User: The target is a DUF4262 domain-containing protein from Paenibacillus, and its site combines helices with an exposed strand edge.

Target sequence: MQNRLKQVQEFKEKCIQKYGFYVDLAPSEGKDQCNYHTHGVLESFGHLDLQIVFPIDPKIAGALFHSVVDEIRKGQVFQAGVEYFGMVADPNMPMIFKEVWETDRKVLRMLIPDRKGIVPGKQGCDPVFDVQWRE

Starting 70-residue minibinder: MEEYEEEVYANSSDSEFNGEKGRDVFLVYRIDDDIFLGIEGYFNEDDELVEEFTFILEMTDAELRRFLEQ

Co-folded model of the target and the binder:
């Protein structure tokens, strides 16, 4: 068997070469046990790397990250606190971003709206979704 | 989709996209004690891989099980 560290590095390099970033998933401490984050977006495109701290299906998380990065590649710069539409399938559902500090870097957290379209941090957001707003 | 030595989870389900039938696949392989590779793929009716997402999963076996039970 080849060196396991080499296998992990190989996977990362393939993703960077193909997409400009890779996705890491780690257990979340009290944030619904999911913490997806990108690596490489900053180095590849000059934009903050992205994060999702909500327990969504990998298919959905992957689609969201690639959709957002596709807009970044087109020149979109996502700003914290601004609502953006067209990032999810439902055109009436907004997405808002929040800058957060993770360990050794700043990232832009993608906040998933509740089923009524209310984004975390706004009054009336379902508490299950609103926890994404916390540090 | 590449195959790796130690597959620890596999799920496949029929799906439709834009009215066309296809198949969603999620595979997890162990790379090291607390490191897994998750591969999400969508195959169309002709068994062609249309979409693929790769995730590096940094978690223990117990954490992985809880993640997969969602």
């Amino acid at each position: 068997m080849q060196n396991r560290l080499k296998q992990v590095q190989e996977f990362k390099e393939k993703c960077i070469q193909k997409y400009g970033f890779y996705v890491d998933l780690a257990p979340s401490e009290g944030k619904d046990q999911c913490n997806y984050h990108t690596h490489g977006v900053l180095e590849s495109f000059g934009h903050l790397d992205l994060q999702i701290v909500f327990p969504i299906d990998p298919k959905i998380a992957g689609a969201l990250f690639h959709s957002v990065v596709d807009e970044i590649r087109k020149g979109q710069v996502f700003q914290a606190g601004v609502e953006y539409f067209g990032m999810v399938a439902d055109p009436n559902m907004p997405m808002i971003f929040k800058e957060v500090w993770e360990t050794d870097r700043k990232v832009l957290r993608m906040l998933i709206p509740d089923r009524k379209g209310i984004v975390p941090g706004k009054q009336g957001c379902d508490p299950v979704f609103d926890v994404q707003w916390r540090e | 989709m590449e195959e790796y030595e130690e597959e620890v989870y596999a799920n496949s389900s029929d799906s439709e996209f834009n009215g066309e039938k296809g198949r969603d696949v999620f595979l997890v392989y162990r790379i090291d004690d607390d490191i897994f590779l998750g591969i999400e793929g969508y195959f169309n009716e002709d068994d062609e891989l249309v979409e693929e997402f790769t995730f590096i999963l940094e978690m223990t076996d117990a954490e992985l099980r809880r993640f997969l039970e969602q």

How do they meet?

Expert: All structures and outcomes here are computed predictions, with no binding measured. Binder I56 and E58, on the fourth strand, form backbone hydrogen bonds with the target strand carrying V23 and L25. Hydrophobic side chains surround this pairing, and salt bridges reach target R4, K14 and K59.

User: What does D33->F/L57->Y do to the binder?

Expert: Loop residue D33 grazes target R4, and L57 rests on target L25. Predicted affinity is far lower, with no reliable pose. Tyrosine may be too bulky beside the paired strands.

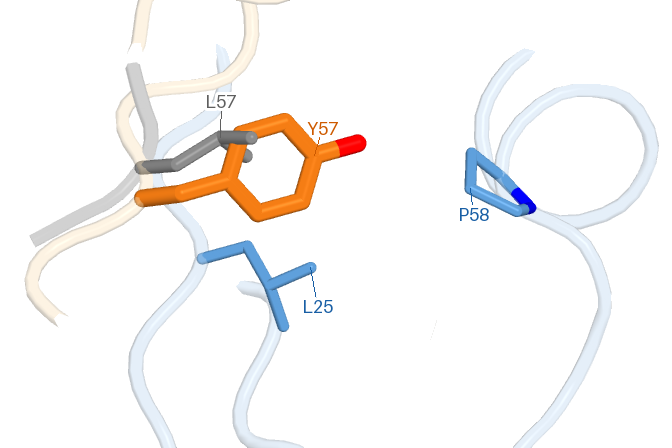
L57->Y near target L25 and P58, with the old side chain gray, the new one orange and target residues blue. Dashes in these pictures mark polar contacts in a single prediction; the text counts only contacts that most of the models share.

User: And Y42->F/F53->Y/T60->S?

Expert: F53 lies against target K59, G62, A63 and H66, Y42 brushes target K59, and T60 has no steady contact. This variant is a better predicted binder and becomes the running best. Y53 keeps target G62, A63 and H66, while F42 and S60 hold nothing, so the contacts leave the gain unexplained.

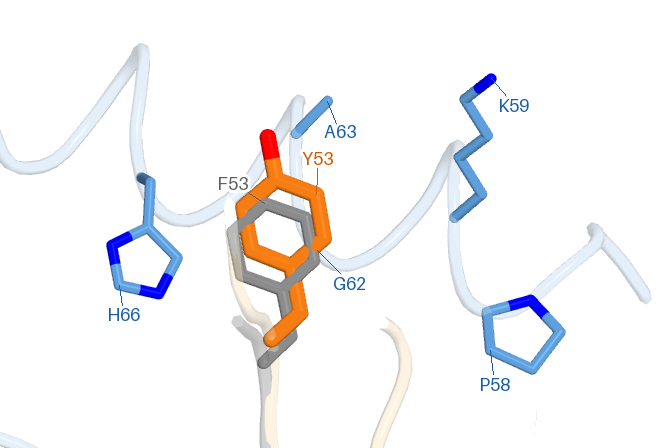
F53->Y beside target P58, K59, G62, A63 and H66.

User: What about I31->Q/L37->N/F67->V?

Expert: Strand residues I31 and L37 touch target V8 and F11 respectively, and helix residue F67 meets target L25, C34 and P58. The modelled interaction gets much weaker, without a dependable pose. Two polar replacements and a smaller one probably remove too much hydrophobic surface.

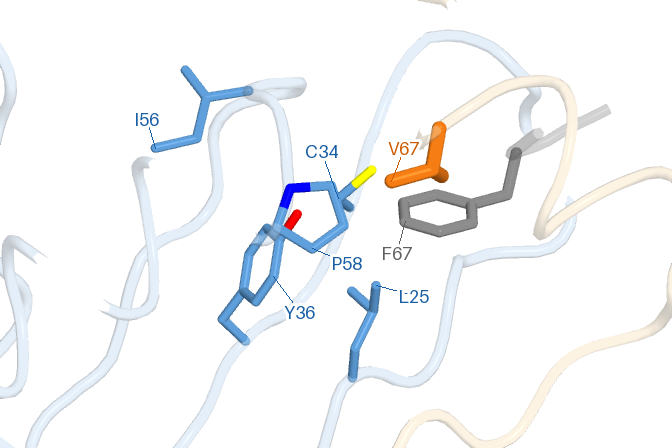
F67->V among target L25, C34, Y36 and P58.

User: How does F55->T/I56->W fare?

Expert: On the pairing strand, F55 contacts target V23, Y36, P58 and G62, and I56 contacts target F11, K12 and Y22. The variant underperforms badly in silico and cannot be placed confidently. Threonine may leave a gap, or tryptophan may crowd the pairing.

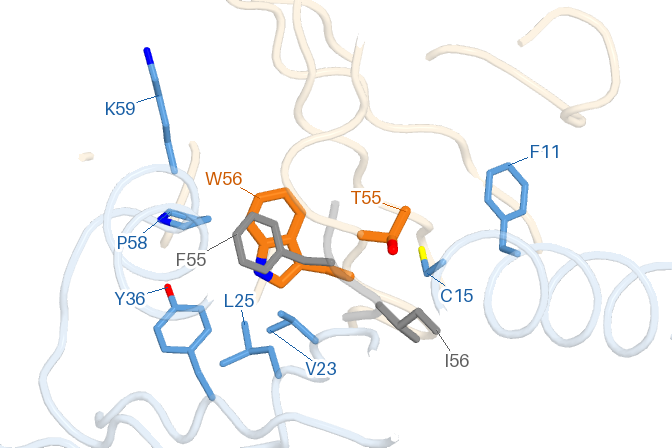
F55->T/I56->W with target F11, V23, Y36 and P58.

User: And F26->Y/D32->P?

Expert: On the second strand, F26 touches target P58 and D32 forms a salt bridge with target R4. Predicted affinity is much lower. Both replacements still touch their partners, but that bridge disappears, as does binder E2's with target K14. Proline may also distort the strand.

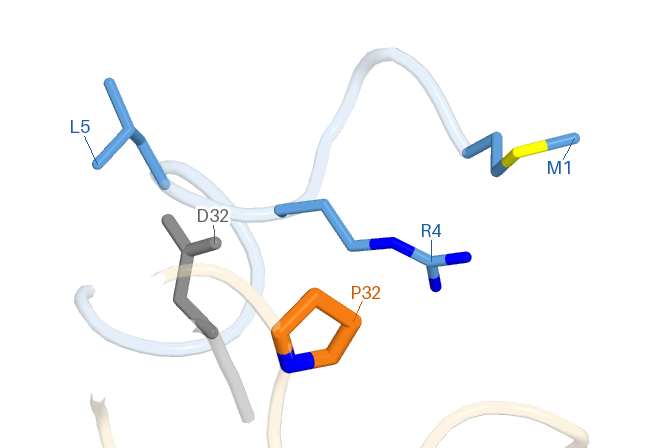
D32->P near target M1, R4 and L5.

User: What happens with Y4->A/D32->N/E40->S?

Expert: Y4 skims target Q7 and F11, D32 pairs with target R4, and E40 touches target K59 near the like-charged target D57. Predicted affinity is about unchanged, so the running best stays. N32 still touches target R4, while A4 and S40 contribute little contact. The bridges to target R4 and K14 vanish again, suggesting neither is essential.

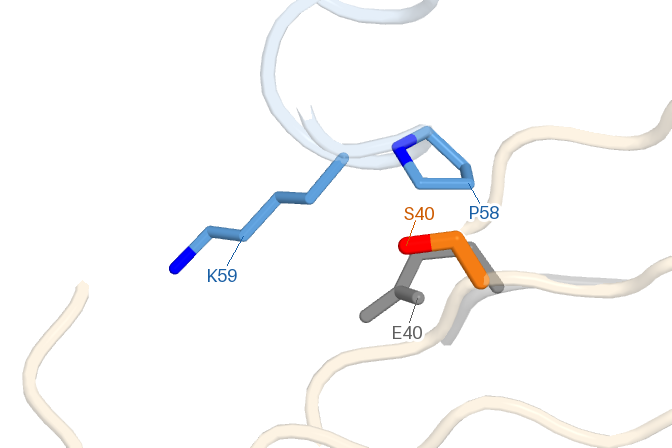
E40->S beside target P58 and K59.

User: And T54->S/M59->F?

Expert: T54 meets target F11, and loop residue M59 meets target L25 and P27. This variant outperforms in silico and becomes the running best. S54 keeps its contact, while F59 spans target L25, A26 and P27. The ring plausibly covers this nonpolar patch more fully, though neither change appears alone.

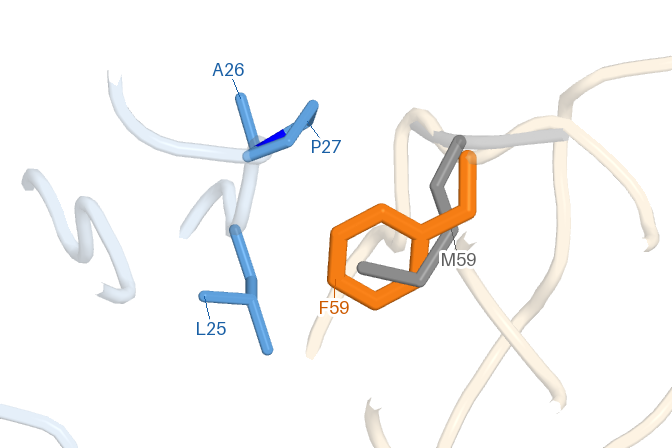
M59->F against target L25, A26 and P27.

User: What about S12->E/E58->F/R65->E?

Expert: S12 and R65 lack steady contacts, while E58 touches target D24 and A26 and bonds to the backbone of target L25. The variant is predicted to bind far worse, and its placement is uncertain. The ring may suit an acidic neighbour poorly, or the new glutamates may unsettle the binder.

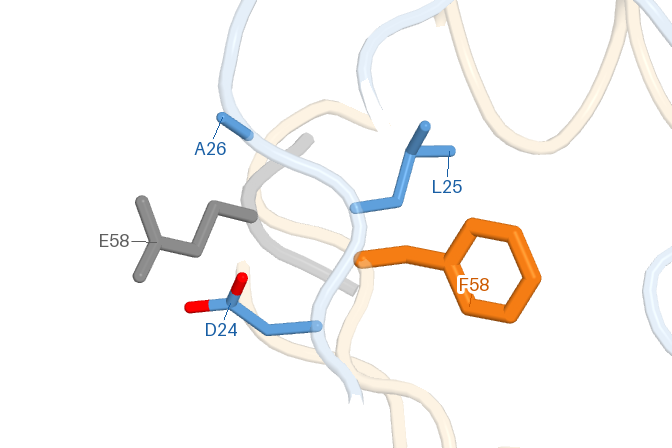
E58->F near target D24, L25 and A26.

User: And I56->V/E63->L?

Expert: I56 sits against target F11, K12 and Y22, and helix residue E63 against target P27. The modelled interaction gets far weaker, with no trustworthy pose. Since variants with larger and smaller residues at 56 both suffer, isoleucine may fit closely, although each carries another change.

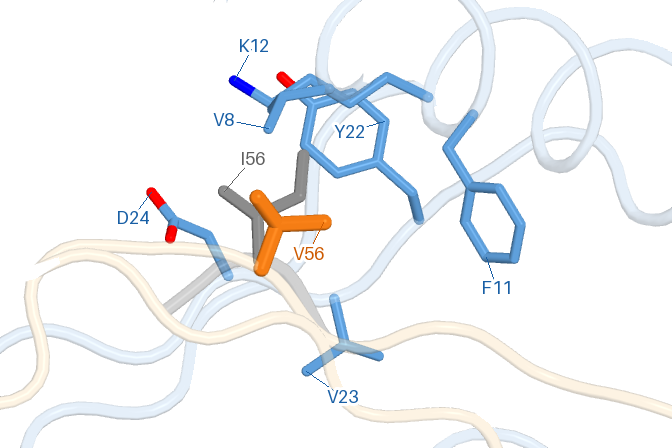
I56->V among target F11, K12, Y22 and V23.

User: How about Y4->F/L37->I/L57->V?

Expert: Y4 grazes target Q7 and F11, L37 contacts target F11, and L57 contacts target L25. This is a much poorer predicted binder, lacking a reliable pose. Isoleucine and valine branch close to the backbone and may not reproduce leucine's reach.

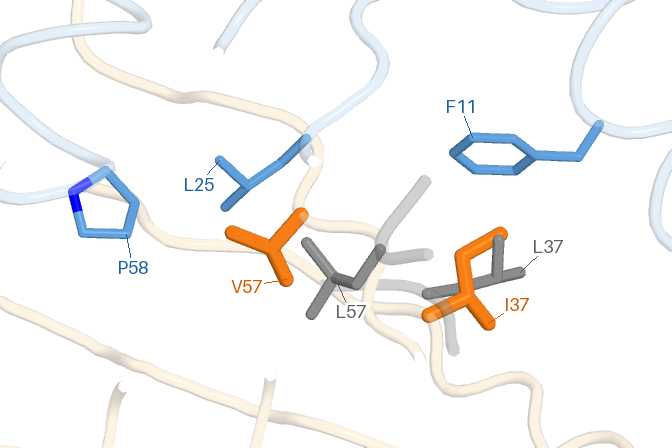
L37->I/L57->V, laid onto the earlier design's pose, with target F11, L25 and P58.

User: And Y4->F/L57->V/E58->F?

Expert: Y4 lies at the fringe, L57 covers target L25, and E58 meets target D24 and A26. Predicted affinity is far lower, and no clear pose emerges. Each change also occurs in an earlier unfavourable variant, so the cause cannot be separated out.

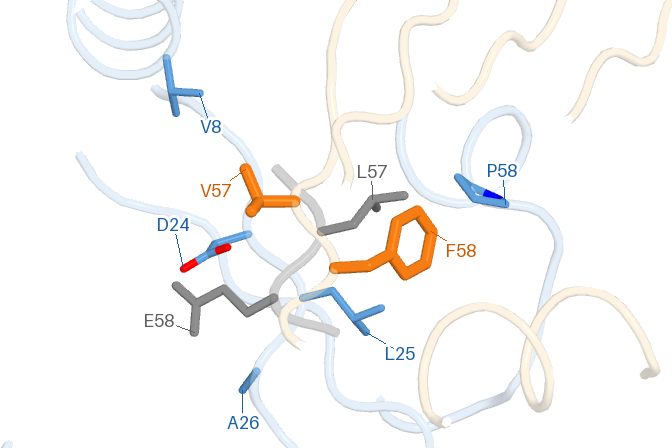
L57->V/E58->F near target D24, L25, A26 and P58.

User: What does I31->L/E58->H do?

Expert: I31 touches target R4, Q7 and V8, and E58 sits near the like-charged target D24. The modelled interaction holds about level, and the changes are not carried forward. H58 keeps the backbone pairing and hydrogen-bonds to target D24. L31 loses target R4, which gains a bridge to binder D33. These shifts may be small or cancel out.

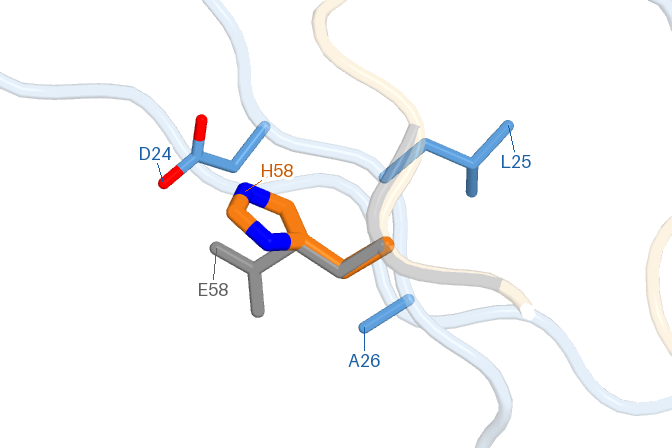
E58->H beside target D24, L25 and A26.

User: And E16->D/Y53->A?

Expert: E16, on the first strand, has a backbone hydrogen bond to target K59, and Y53 covers target G62, A63 and H66. The variant is predicted to bind much worse. D16 loses its contact and A53 only brushes target G62. A methyl group probably cannot replace a ring lying over small helix residues.

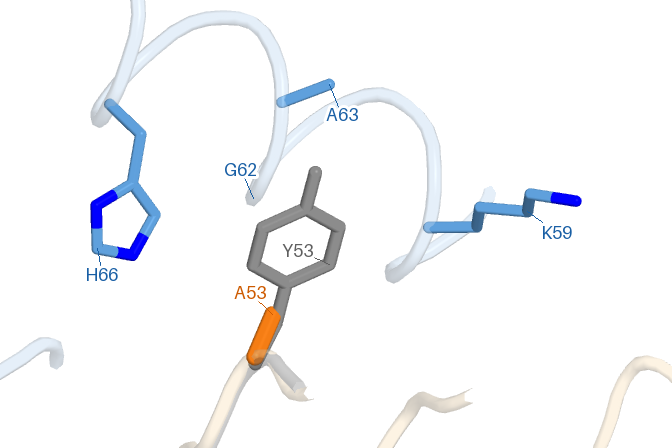
Y53->A facing target K59, G62, A63 and H66.

User: What about E2->A/E40->A/F59->V?

Expert: E2 bridges to target K14, E40 touches target K59, and F59 spans target L25 to P27. It underperforms heavily in silico. A2 loses contact, A40 meets target P58 and K59, and V59 reaches only target P27. Losing the ring is the likeliest cause, as an earlier variant tolerates losing both that bridge and E40's charge.

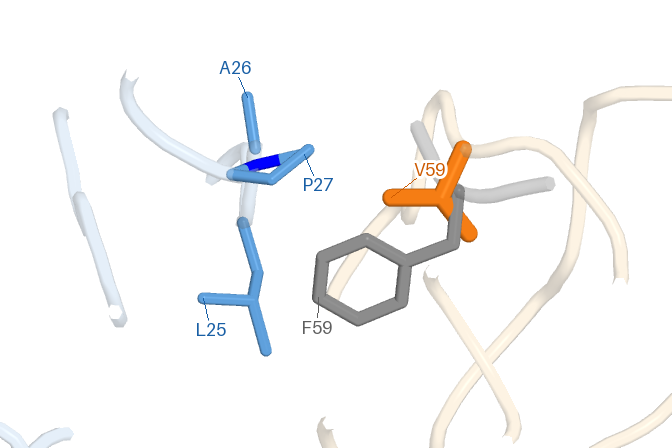
F59->V near target L25, A26 and P27.

User: And Y4->L/I31->L/F59->N?

Expert: Y4 and I31 lie by the target helix bearing Q7, and F59 covers target L25 to P27. Predicted affinity drops sharply, leaving no dependable pose. Leucine at 31 is tolerated in another variant, so suspicion falls on polar asparagine at the nonpolar patch, though L4 may contribute.

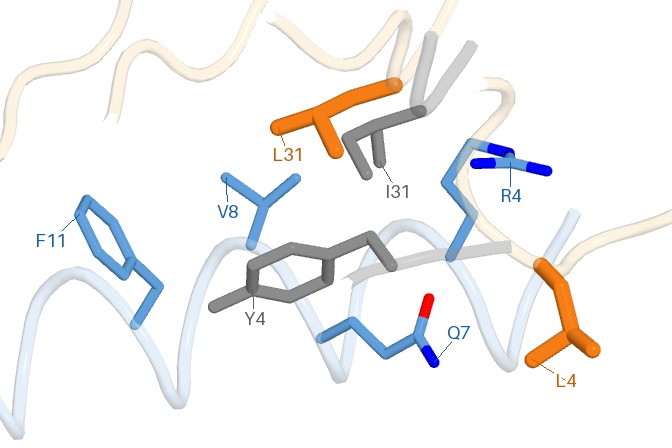
Y4->L/I31->L with target R4, Q7, V8 and F11.

User: How does F26->V/F67->L fare?

Expert: Both rings touch target P58, and F67 also meets target L25 and C34. This is a far poorer predicted binder. V26 loses steady contact and L67 merely grazes target L25, suggesting that the smaller side chains cannot fill this space.

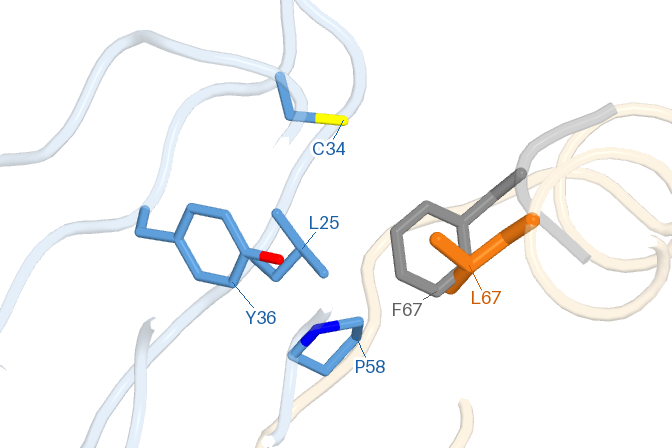
F67->L among target L25, C34, Y36 and P58.

User: And E40->Y/R66->Y?

Expert: E40 touches target K59 near target D57, and helix residue R66 skims target D32. The modelled interaction gets stronger, making this the running best. Y40 keeps target K59 without the like-charge pairing, though binder S15 loses its hydrogen bond to that lysine. Y66 rests on target K31 and hydrogen-bonds to its backbone and to target D32. This added hold on a target loop may explain the gain, but Y40 could share the credit.

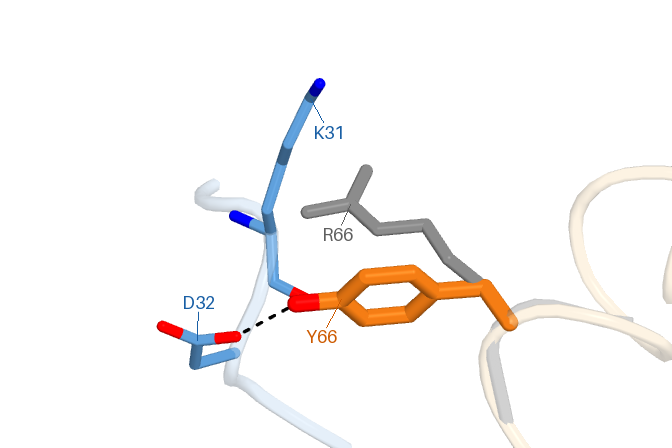
R66->Y beside target K31 and D32.

User: Which design comes out best overall?

Expert: The one carrying E40->Y/Y42->F/F53->Y/T54->S/M59->F/T60->S/R66->Y, which has a confidently modelled interface and is predicted to bind far better than the start.

Its sequence: MEEYEEEVYANSSDSEFNGEKGRDVFLVYRIDDDIFLGIYGFFNEDDELVEEYSFILEFSDAELRYFLEQ

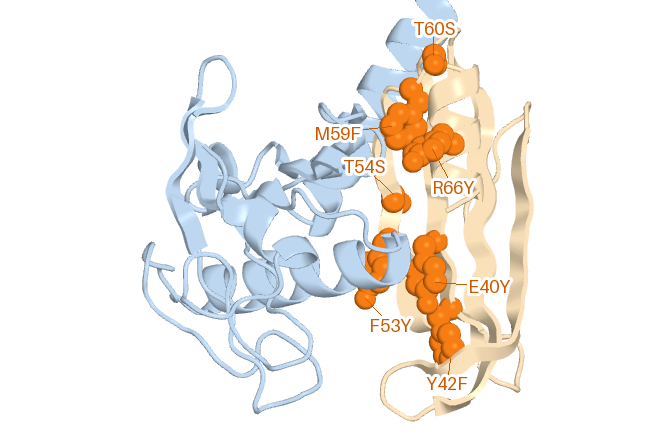
The final complex, with the target pale blue, the binder pale orange and side chains that differ from the start as orange spheres.

User: What does this target want from a binder?

Expert: The predictions favor a strand that pairs with the backbone of target V23 and L25 and presents closely fitting hydrophobic side chains, here binder F55, I56 and L57. Around it they favor aromatic rings: Y53 over target G62, A63 and H66, F59 across target L25 to P27, and F26 and F67 against target P58. At the rim, they favor tyrosines at binder 40 and 66, meeting target K59 and target K31 and D32 respectively.

The salt bridges to target R4 and K14 look dispensable, and binder 58 accepts glutamate or histidine. The predictions disfavor variants that shrink the interface rings, resize binder 56 or 57, make hydrophobic contacts polar, or put proline at 32 or phenylalanine at 58. Because the changes come in groups, each single-position preference remains an inference.